The starting design was a nanobody set against a largely helical face of its target, a transglycosylase SLT domain-containing protein. All structures and binding outcomes here were predicted computationally, and none was measured.

Target sequence: MSLDLAQLRDLVVVPTLSNLGMYSLAAEQLVMGTIAQESRGTYLKQLGKGPALGLIQMEPATHADIWRNFVRYTKRLTVDLRALLSAEADDVFEVCGVPDDTELITNLKYAVAMCRVHYWRKPQTLPEANNIKALGEYWKDHYNTFKGAGTVDEFINHFPYELYGIDKEQYV

Starting nanobody: QLQLVESGGGLVQAGGSMRLSCAASRNLDDYWTGWHRQAPGKQRELVAKIAGGNTYYADSVKGRFTISRDNTKNTVYLQMNSLKVEDTAVYYCAALYMFTEEEYWGQGTQVTVSS

Co-folded model of the target and the binder:
Amino acid sequence: MSLDLAQLRDLVVVPTLSNLGMYSLAAEQLVMGTIAQESRGTYLKQLGKGPALGLIQMEPATHADIWRNFVRYTKRLTVDLRALLSAEADDVFEVCGVPDDTELITNLKYAVAMCRVHYWRKPQTLPEANNIKALGEYWKDHYNTFKGAGTVDEFINHFPYELYGIDKEQYV
Amino acid sequence: QLQLVESGGGLVQAGGSMRLSCAASRNLDDYWTGWHRQAPGKQRELVAKIAGGNTYYADSVKGRFTISRDNTKNTVYLQMNSLKVEDTAVYYCAALYMFTEEEYWGQGTQVTVSS
């Protein structure tokens, strides 16, 4: 049994991206495609012994790097991300400069925000909405990278086409 | 509302070095800032940009150029080493607000690399 992806989009992804001032249809589709590819929307921790956390499968090192090397140098984004944290995760941020990373597992809005911020800090412009191949290439280059096991073809295959009225069979 | 003024351009021999500066009229928090260039007859291209400790470089300049930012002086720098004739272009300082389509550009400074 998995999360309803339309509910995830409408209740979590769209509001989170909108509140951060980072919404576009392309950004929504990239985040939704990333979740579908990384966890199928079904598991909250990397299967097996790997360290990746949450629906977005973010590693603790990546999480810390985003805070230490990007968010710390922003005013608005620091405020907006901290507003999403549980009191417990924010307490860790106050002491260590990085929120407790288990927040990525349990706080869906925070997980979506961190997924978006990871892409946001990349200098390359997002592909156009509805170009699923380009979105998959962007995910491969900037989220999974050439060192990761996932492929663009897997991203294209897992993308939730039904949410957007896109015919998977005619896409390519 | 945000003004950017480039300096440091000019003529340099291939293999040489040059440092460009971009003074901003106010604080650059929440901006990607950096440098683009436009060679004659070509489209403007991103050279390098920076926000916090997060930097990006075009493949053609990696290892030769270094971008930095001094937030206390609201100034962005581009250190250009091992210059090549193909680096000849007008260099533009840019600041792009992270949360909207707002972008601000300097007037540009000419960099000419002679062989």

Numbering runs sequentially along each chain and follows no antibody scheme. In CDR1, D29 and D30 met target K75, and W32 lay against F70 and R121. In CDR2, K49 and Y56 rested on target P123, A51 touched F70, and G53 and N54 hydrogen-bonded to the backbones of N69 and R121, respectively. In CDR3, M98 sat on target F70 and T74, and F99 on R76 and L77.

## Design 1: position 99

The first mutation was F to W at position 99, where the phenyl ring leaned on target R76 and L77. When it was introduced, predicted binding improved. The tryptophan kept both contacts and also reached target M22 and W120, so the larger ring probably filled this mostly hydrophobic patch better. This design became the parent for the next mutation.

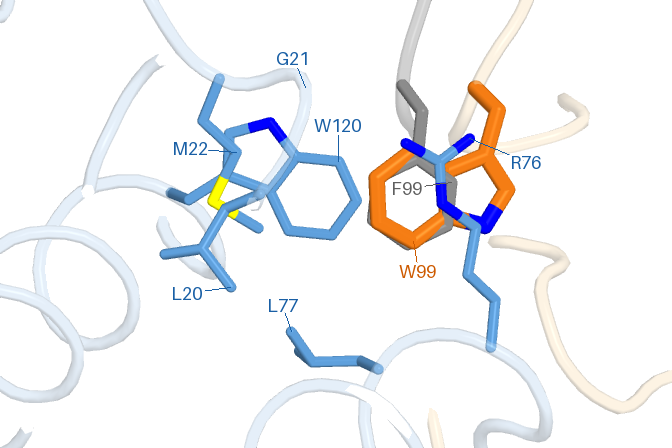
F to W at position 99, with the old side chain gray, the new one orange and target residues, including M22, R76, L77 and W120, blue. Dashes in these pictures mark polar contacts in a single prediction; the text counts only contacts that most of the models share.

## Design 2: position 53

G to L at position 53 added a side chain where there had been only a backbone hydrogen bond to target N69. The mutation boosted predicted affinity and was carried forward. Leucine preserved that bond and settled against target N69 and Y73, presumably burying surface that glycine had left open.

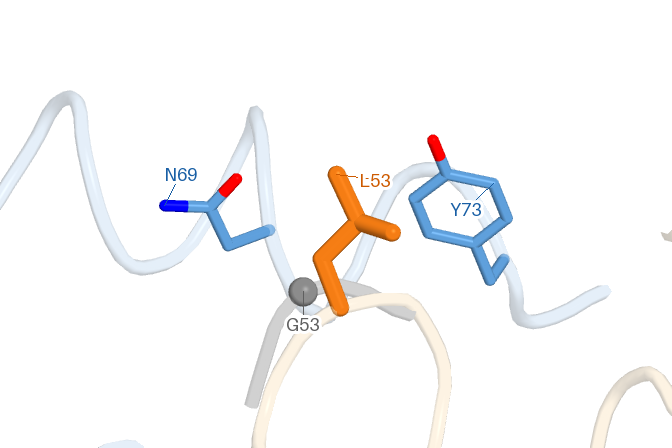
G to L at position 53, beside target N69 and Y73.

## Design 3: position 98

M to H at position 98 replaced a methionine lying against target F70 and W120. With histidine in place, modelled binding fell. It touched the same aromatics, but binder N54 lost a backbone hydrogen bond to target N69. A flexible, nonpolar chain may suit this spot better than a rigid, polar ring.

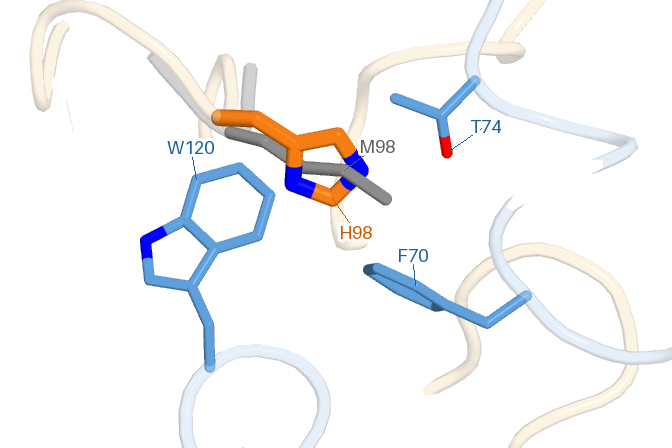
M to H at position 98, with target F70, T74 and W120.

## Design 4: position 99

W to E at position 99 exchanged the ring covering target M22, R76, L77 and W120 for an acid. Versus the parent, this variant was predicted to be a far weaker binder. It could not be placed reliably on the target. Any attraction to R76 apparently failed to make up for the lost nonpolar surface.

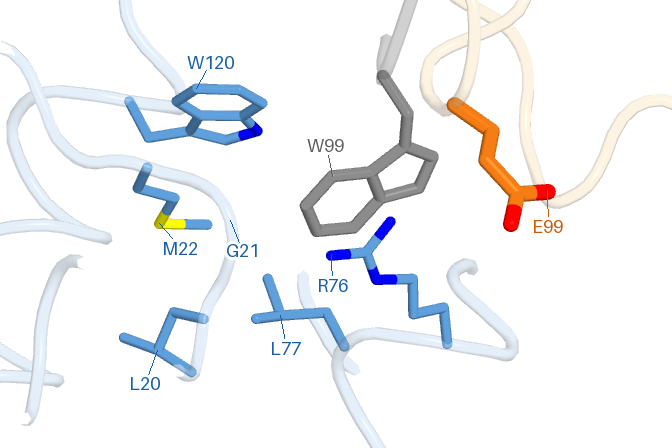
W to E at position 99, overlaid on the parent's pose near target M22, R76, L77 and W120.

## Design 5: position 52

G to F at position 52 altered a CDR2 glycine that only grazed target N69 and Y73. In silico, the change lowered affinity sharply. No convincing binding mode emerged. The loop may lack room for a ring here, or may need a backbone shape that glycine adopts most easily.

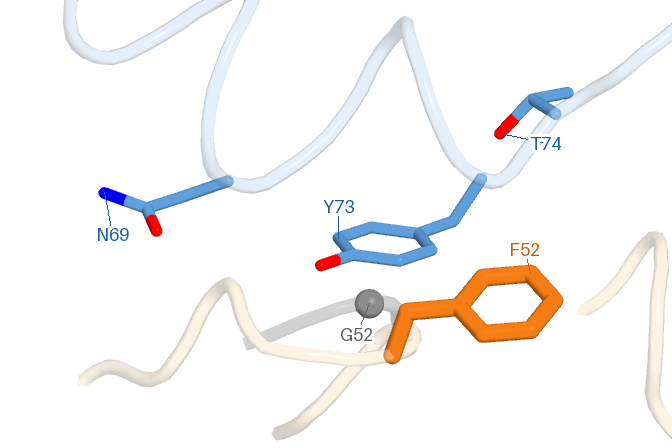
G to F at position 52, near target N69, Y73 and T74.

## Design 6: position 99

W to N at position 99 put a short amide where the indole met target M22, R76, L77 and W120. When it entered the parent, computed binding declined steeply, leaving no dependable pose. Since asparagine is neutral, charge alone was unlikely to explain the glutamate result.

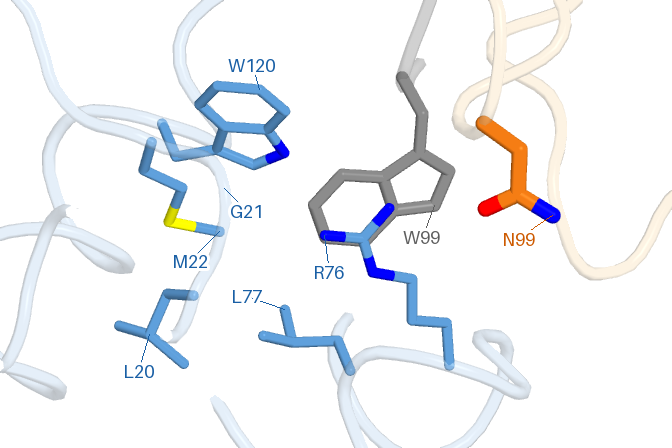
W to N at position 99, overlaid on the parent's pose beside target M22, R76, L77 and W120.

## Design 7: position 30

D to H at position 30 changed a CDR1 aspartate that touched target T74 and hydrogen-bonded to the backbones of Y73 and K75. The mutation severely compromised predicted affinity. The geometry of the complex became uncertain, perhaps because a small carboxylate had helped pin CDR1 to this stretch of backbone.

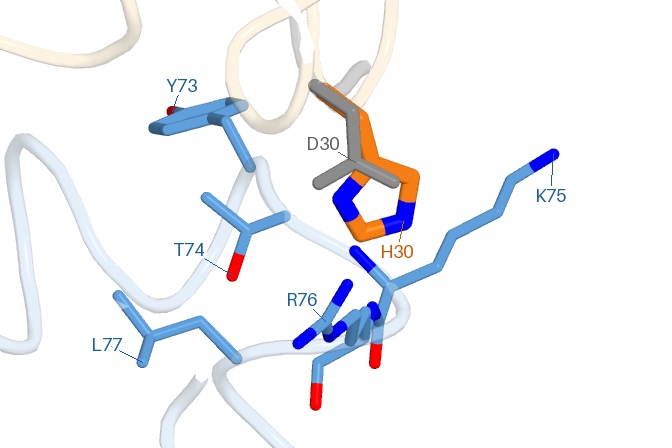
D to H at position 30, overlaid on the parent's pose along target Y73 to L77.

## Design 8: position 54

N to F at position 54 replaced the CDR2 residue that bridged the backbones of target N69 and R121. With phenylalanine in place, expected binding fell a long way, and the nanobody had no well-defined seat. A phenyl ring cannot hydrogen-bond as an amide does, which may account for the loss.

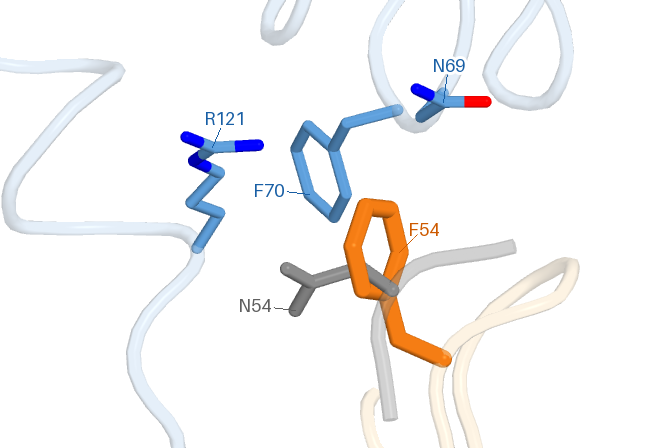
N to F at position 54, with target N69, F70 and R121.

## Design 9: position 54

N to Y at position 54 altered the same bridge between target N69 and R121. Against the parent, the variant was predicted to be the weaker binder. Tyrosine hydrogen-bonded to target D65 and R121 and lay against N69, F70 and R121, while binder D29 left target K75. The hydroxyl may explain why it fared better than phenylalanine, but the added contacts did not make it a match for asparagine.

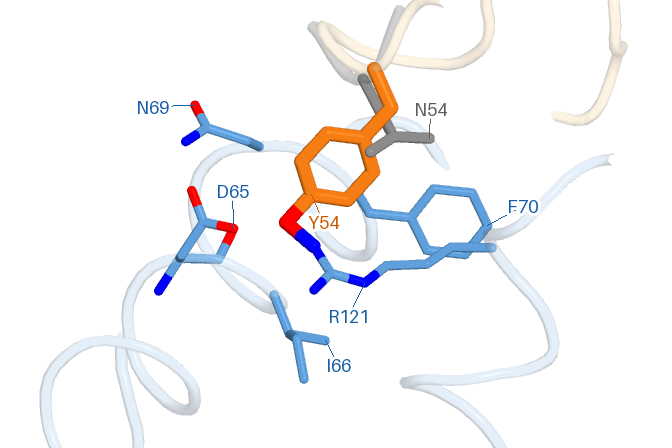
N to Y at position 54, among target D65, N69, F70 and R121.

## Design 10: position 53

L to V at position 53 shortened the side chain resting on target N69 and Y73. By computation, this greatly lowered affinity, and no trustworthy pose remained. Glycine had been tolerated, so lost bulk seemed an incomplete explanation. Valine branches next to the main chain and may have disturbed the backbone hydrogen bond to N69.

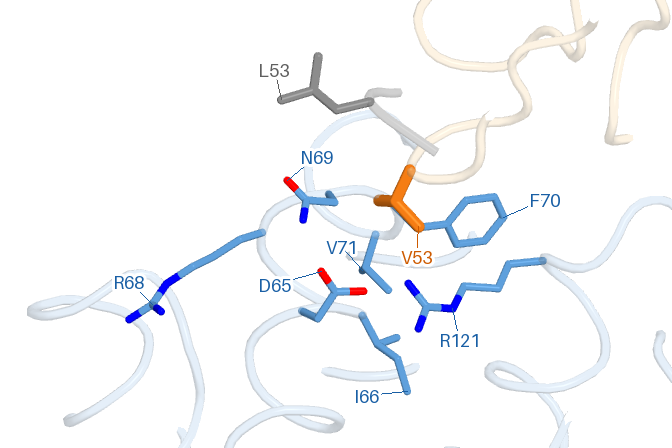
L to V at position 53, overlaid on the parent's pose near target D65, R68, N69 and F70.

## Design 11: position 99

W to Y at position 99 offered another aromatic to the tryptophan's partners, target M22, R76, L77 and W120. When it was introduced, predicted binding declined. Tyrosine kept R76 and W120 and hydrogen-bonded to the L77 backbone, but missed M22. Binder D30 gained a bond to the target R76 backbone and binder K49 met target P123, yet the indole's broader coverage seemed to matter more.

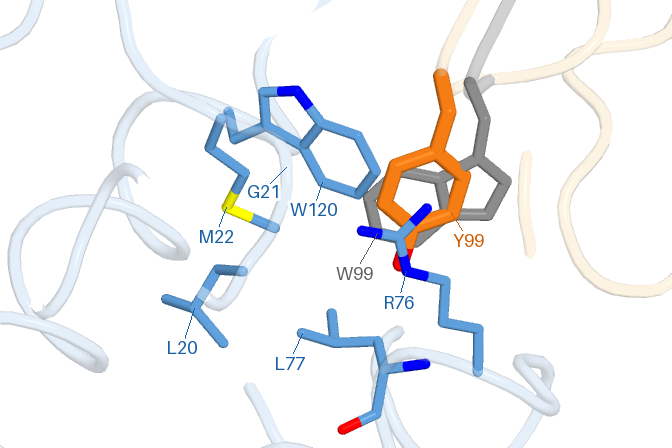
W to Y at position 99, with target M22, R76, L77 and W120.

## Design 12: position 30

D to Y at position 30 replaced the aspartate held against target Y73, T74 and K75. The mutation cost a great deal of modelled affinity and left the pose unresolved. Together with the histidine result, this suggested that a ring could not stand in for the compact acid.

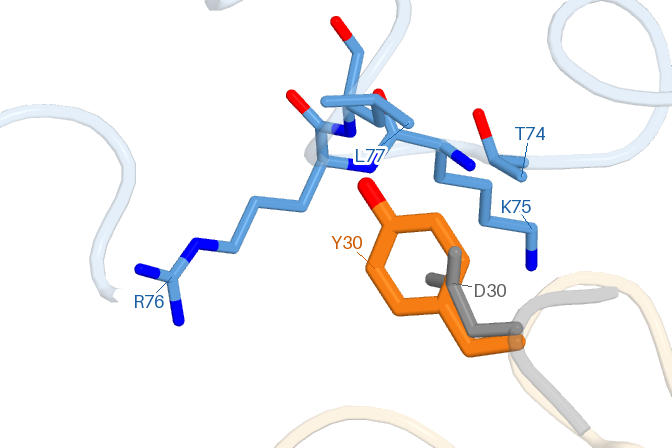
D to Y at position 30, overlaid on the parent's pose along target T74 to L77.

## Design 13: position 49

K to N at position 49 changed a CDR2 lysine that, in this parent, only brushed target P123. With asparagine in place, predicted binding rose, and the design became the parent. Binder N49 and L46 both closed onto P123, W32 traded packing on target R121 for W120, and binder N54 came to rest on R121. Binder D29 lost target K75. A shorter, neutral side chain probably let this basic stretch of the target sit more snugly.

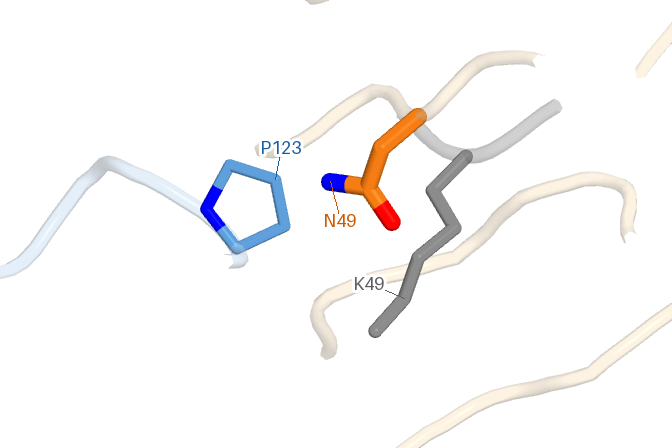
K to N at position 49, next to target P123.

## Design 14: position 99

W to Q at position 99 swapped the indole on target M22, R76, L77 and W120 for a flexible amide. Versus the new parent, the variant was expected to bind more weakly. Glutamine held only R76, and binder N54 lost its bond to the target R121 backbone. The drop was milder than with asparagine or glutamate, possibly because glutamine is both long and neutral, although the parent also differed.

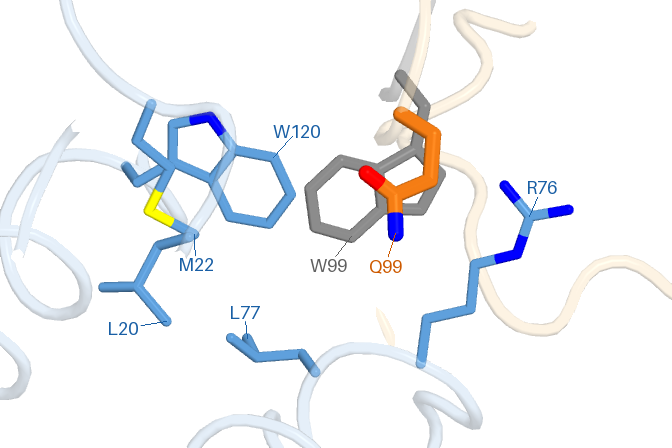
W to Q at position 99, facing target M22, R76, L77 and W120.

## Design 15: position 32

W to I at position 32 replaced the CDR1 tryptophan that lay on target W120 and hydrogen-bonded to its backbone. In silico, affinity dropped steeply. Isoleucine made no lasting contact, binder L46 and N49 came off target P123, and binder N54 lost its backbone bond to target N69. The tryptophan therefore appeared to brace the surrounding interface.

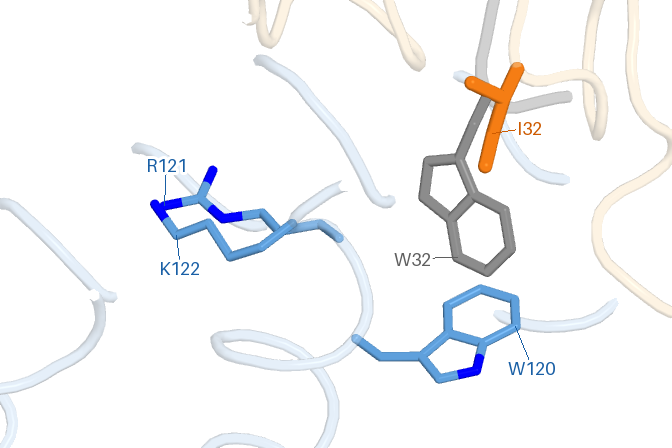
W to I at position 32, beside target W120, R121 and K122.

## Design 16: position 56

Y to G at position 56 removed a CDR2 ring that covered target P123 and Q124 and hydrogen-bonded to the latter. When it was introduced, computed binding improved, and the mutation was kept. Glycine scarcely reached target K122, but the backbone of binder T55 now hydrogen-bonded to that lysine, and W32 gained target P123. Contacts from binder L46 to P123 and from M98 to target T74 disappeared. Losing the ring may have let the strand approach the target loop.

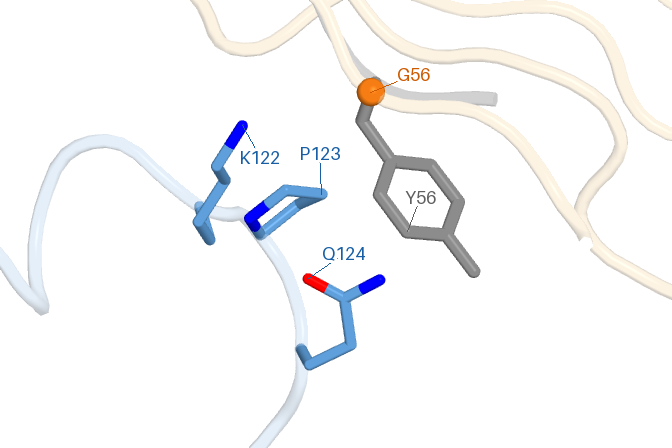
Y to G at position 56, with target K122, P123 and Q124.

## Design 17: position 27

N to T at position 27 changed a CDR1 residue in glancing contact with target K75. The mutation left predicted affinity about the same and was not carried forward. Threonine was just as marginal a contact, as would fit a position on the rim.

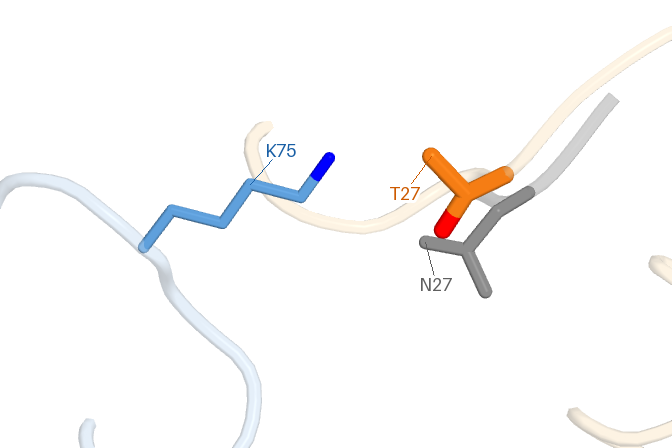
N to T at position 27, near target K75.

## Design 18: position 49

N to K at position 49 put the original lysine where asparagine rested on target P123. With lysine back in place, modelled binding fell sharply. It still touched P123, and binder D30 gained contacts with target Y73 and T74, but the hydrogen bonds from binder W32 to target W120 and from T55 to target K122 were lost. The long, positive side chain probably interfered with close approach to this loop.

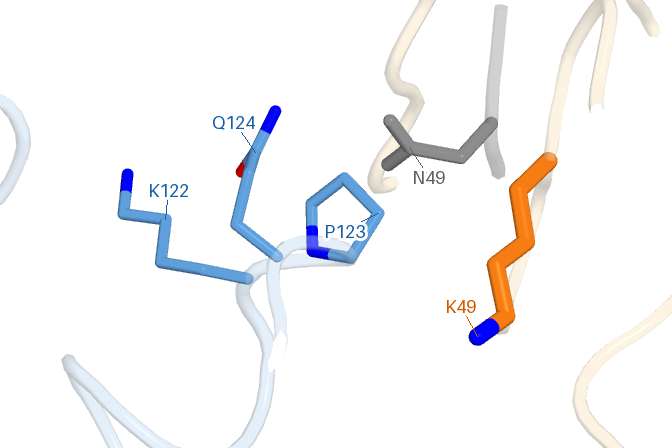
N to K at position 49, alongside target K122, P123 and Q124.

## The final design

The best overall was design 16, which combined F to W at position 99, G to L at position 53, K to N at position 49 and Y to G at position 56. It was predicted to bind far better than the start, and its interface was modelled with confidence.

Final nanobody: QLQLVESGGGLVQAGGSMRLSCAASRNLDDYWTGWHRQAPGKQRELVANIAGLNTGYADSVKGRFTISRDNTKNTVYLQMNSLKVEDTAVYYCAALYMWTEEEYWGQGTQVTVSS

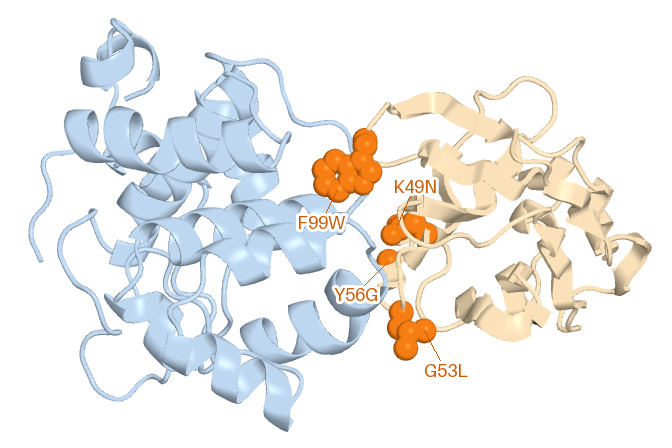
The whole final complex, with the target pale blue, the binder pale orange and the side chains that differ from the start as orange spheres.

## What this target wants

The predictions favored two tryptophan anchors. Binder W99 ended up across target M22, R76 and W120, where smaller aromatics and polar side chains all did worse. Binder W32 lay along target W120, K122 and P123 and hydrogen-bonded to the W120 backbone, a role isoleucine could not fill. At position 98, methionine suited target F70 and W120 better than histidine did.

In CDR2, they favored leucine at 53 against target N69 and Y73, with glycine at 52 and asparagine at 54, an arrangement that kept backbone hydrogen bonds to N69. Facing target K122 and P123, small neutral residues did best: asparagine at 49 and glycine at 56, with the T55 backbone bonding to K122. In CDR1, they favored aspartate at 30 against the target K75 backbone, while position 27 accepted either residue tried.

The things to avoid, by these predictions, were rings at binder positions 30, 52 and 54, valine at 53, lysine at 49, and any trimming of the two tryptophans.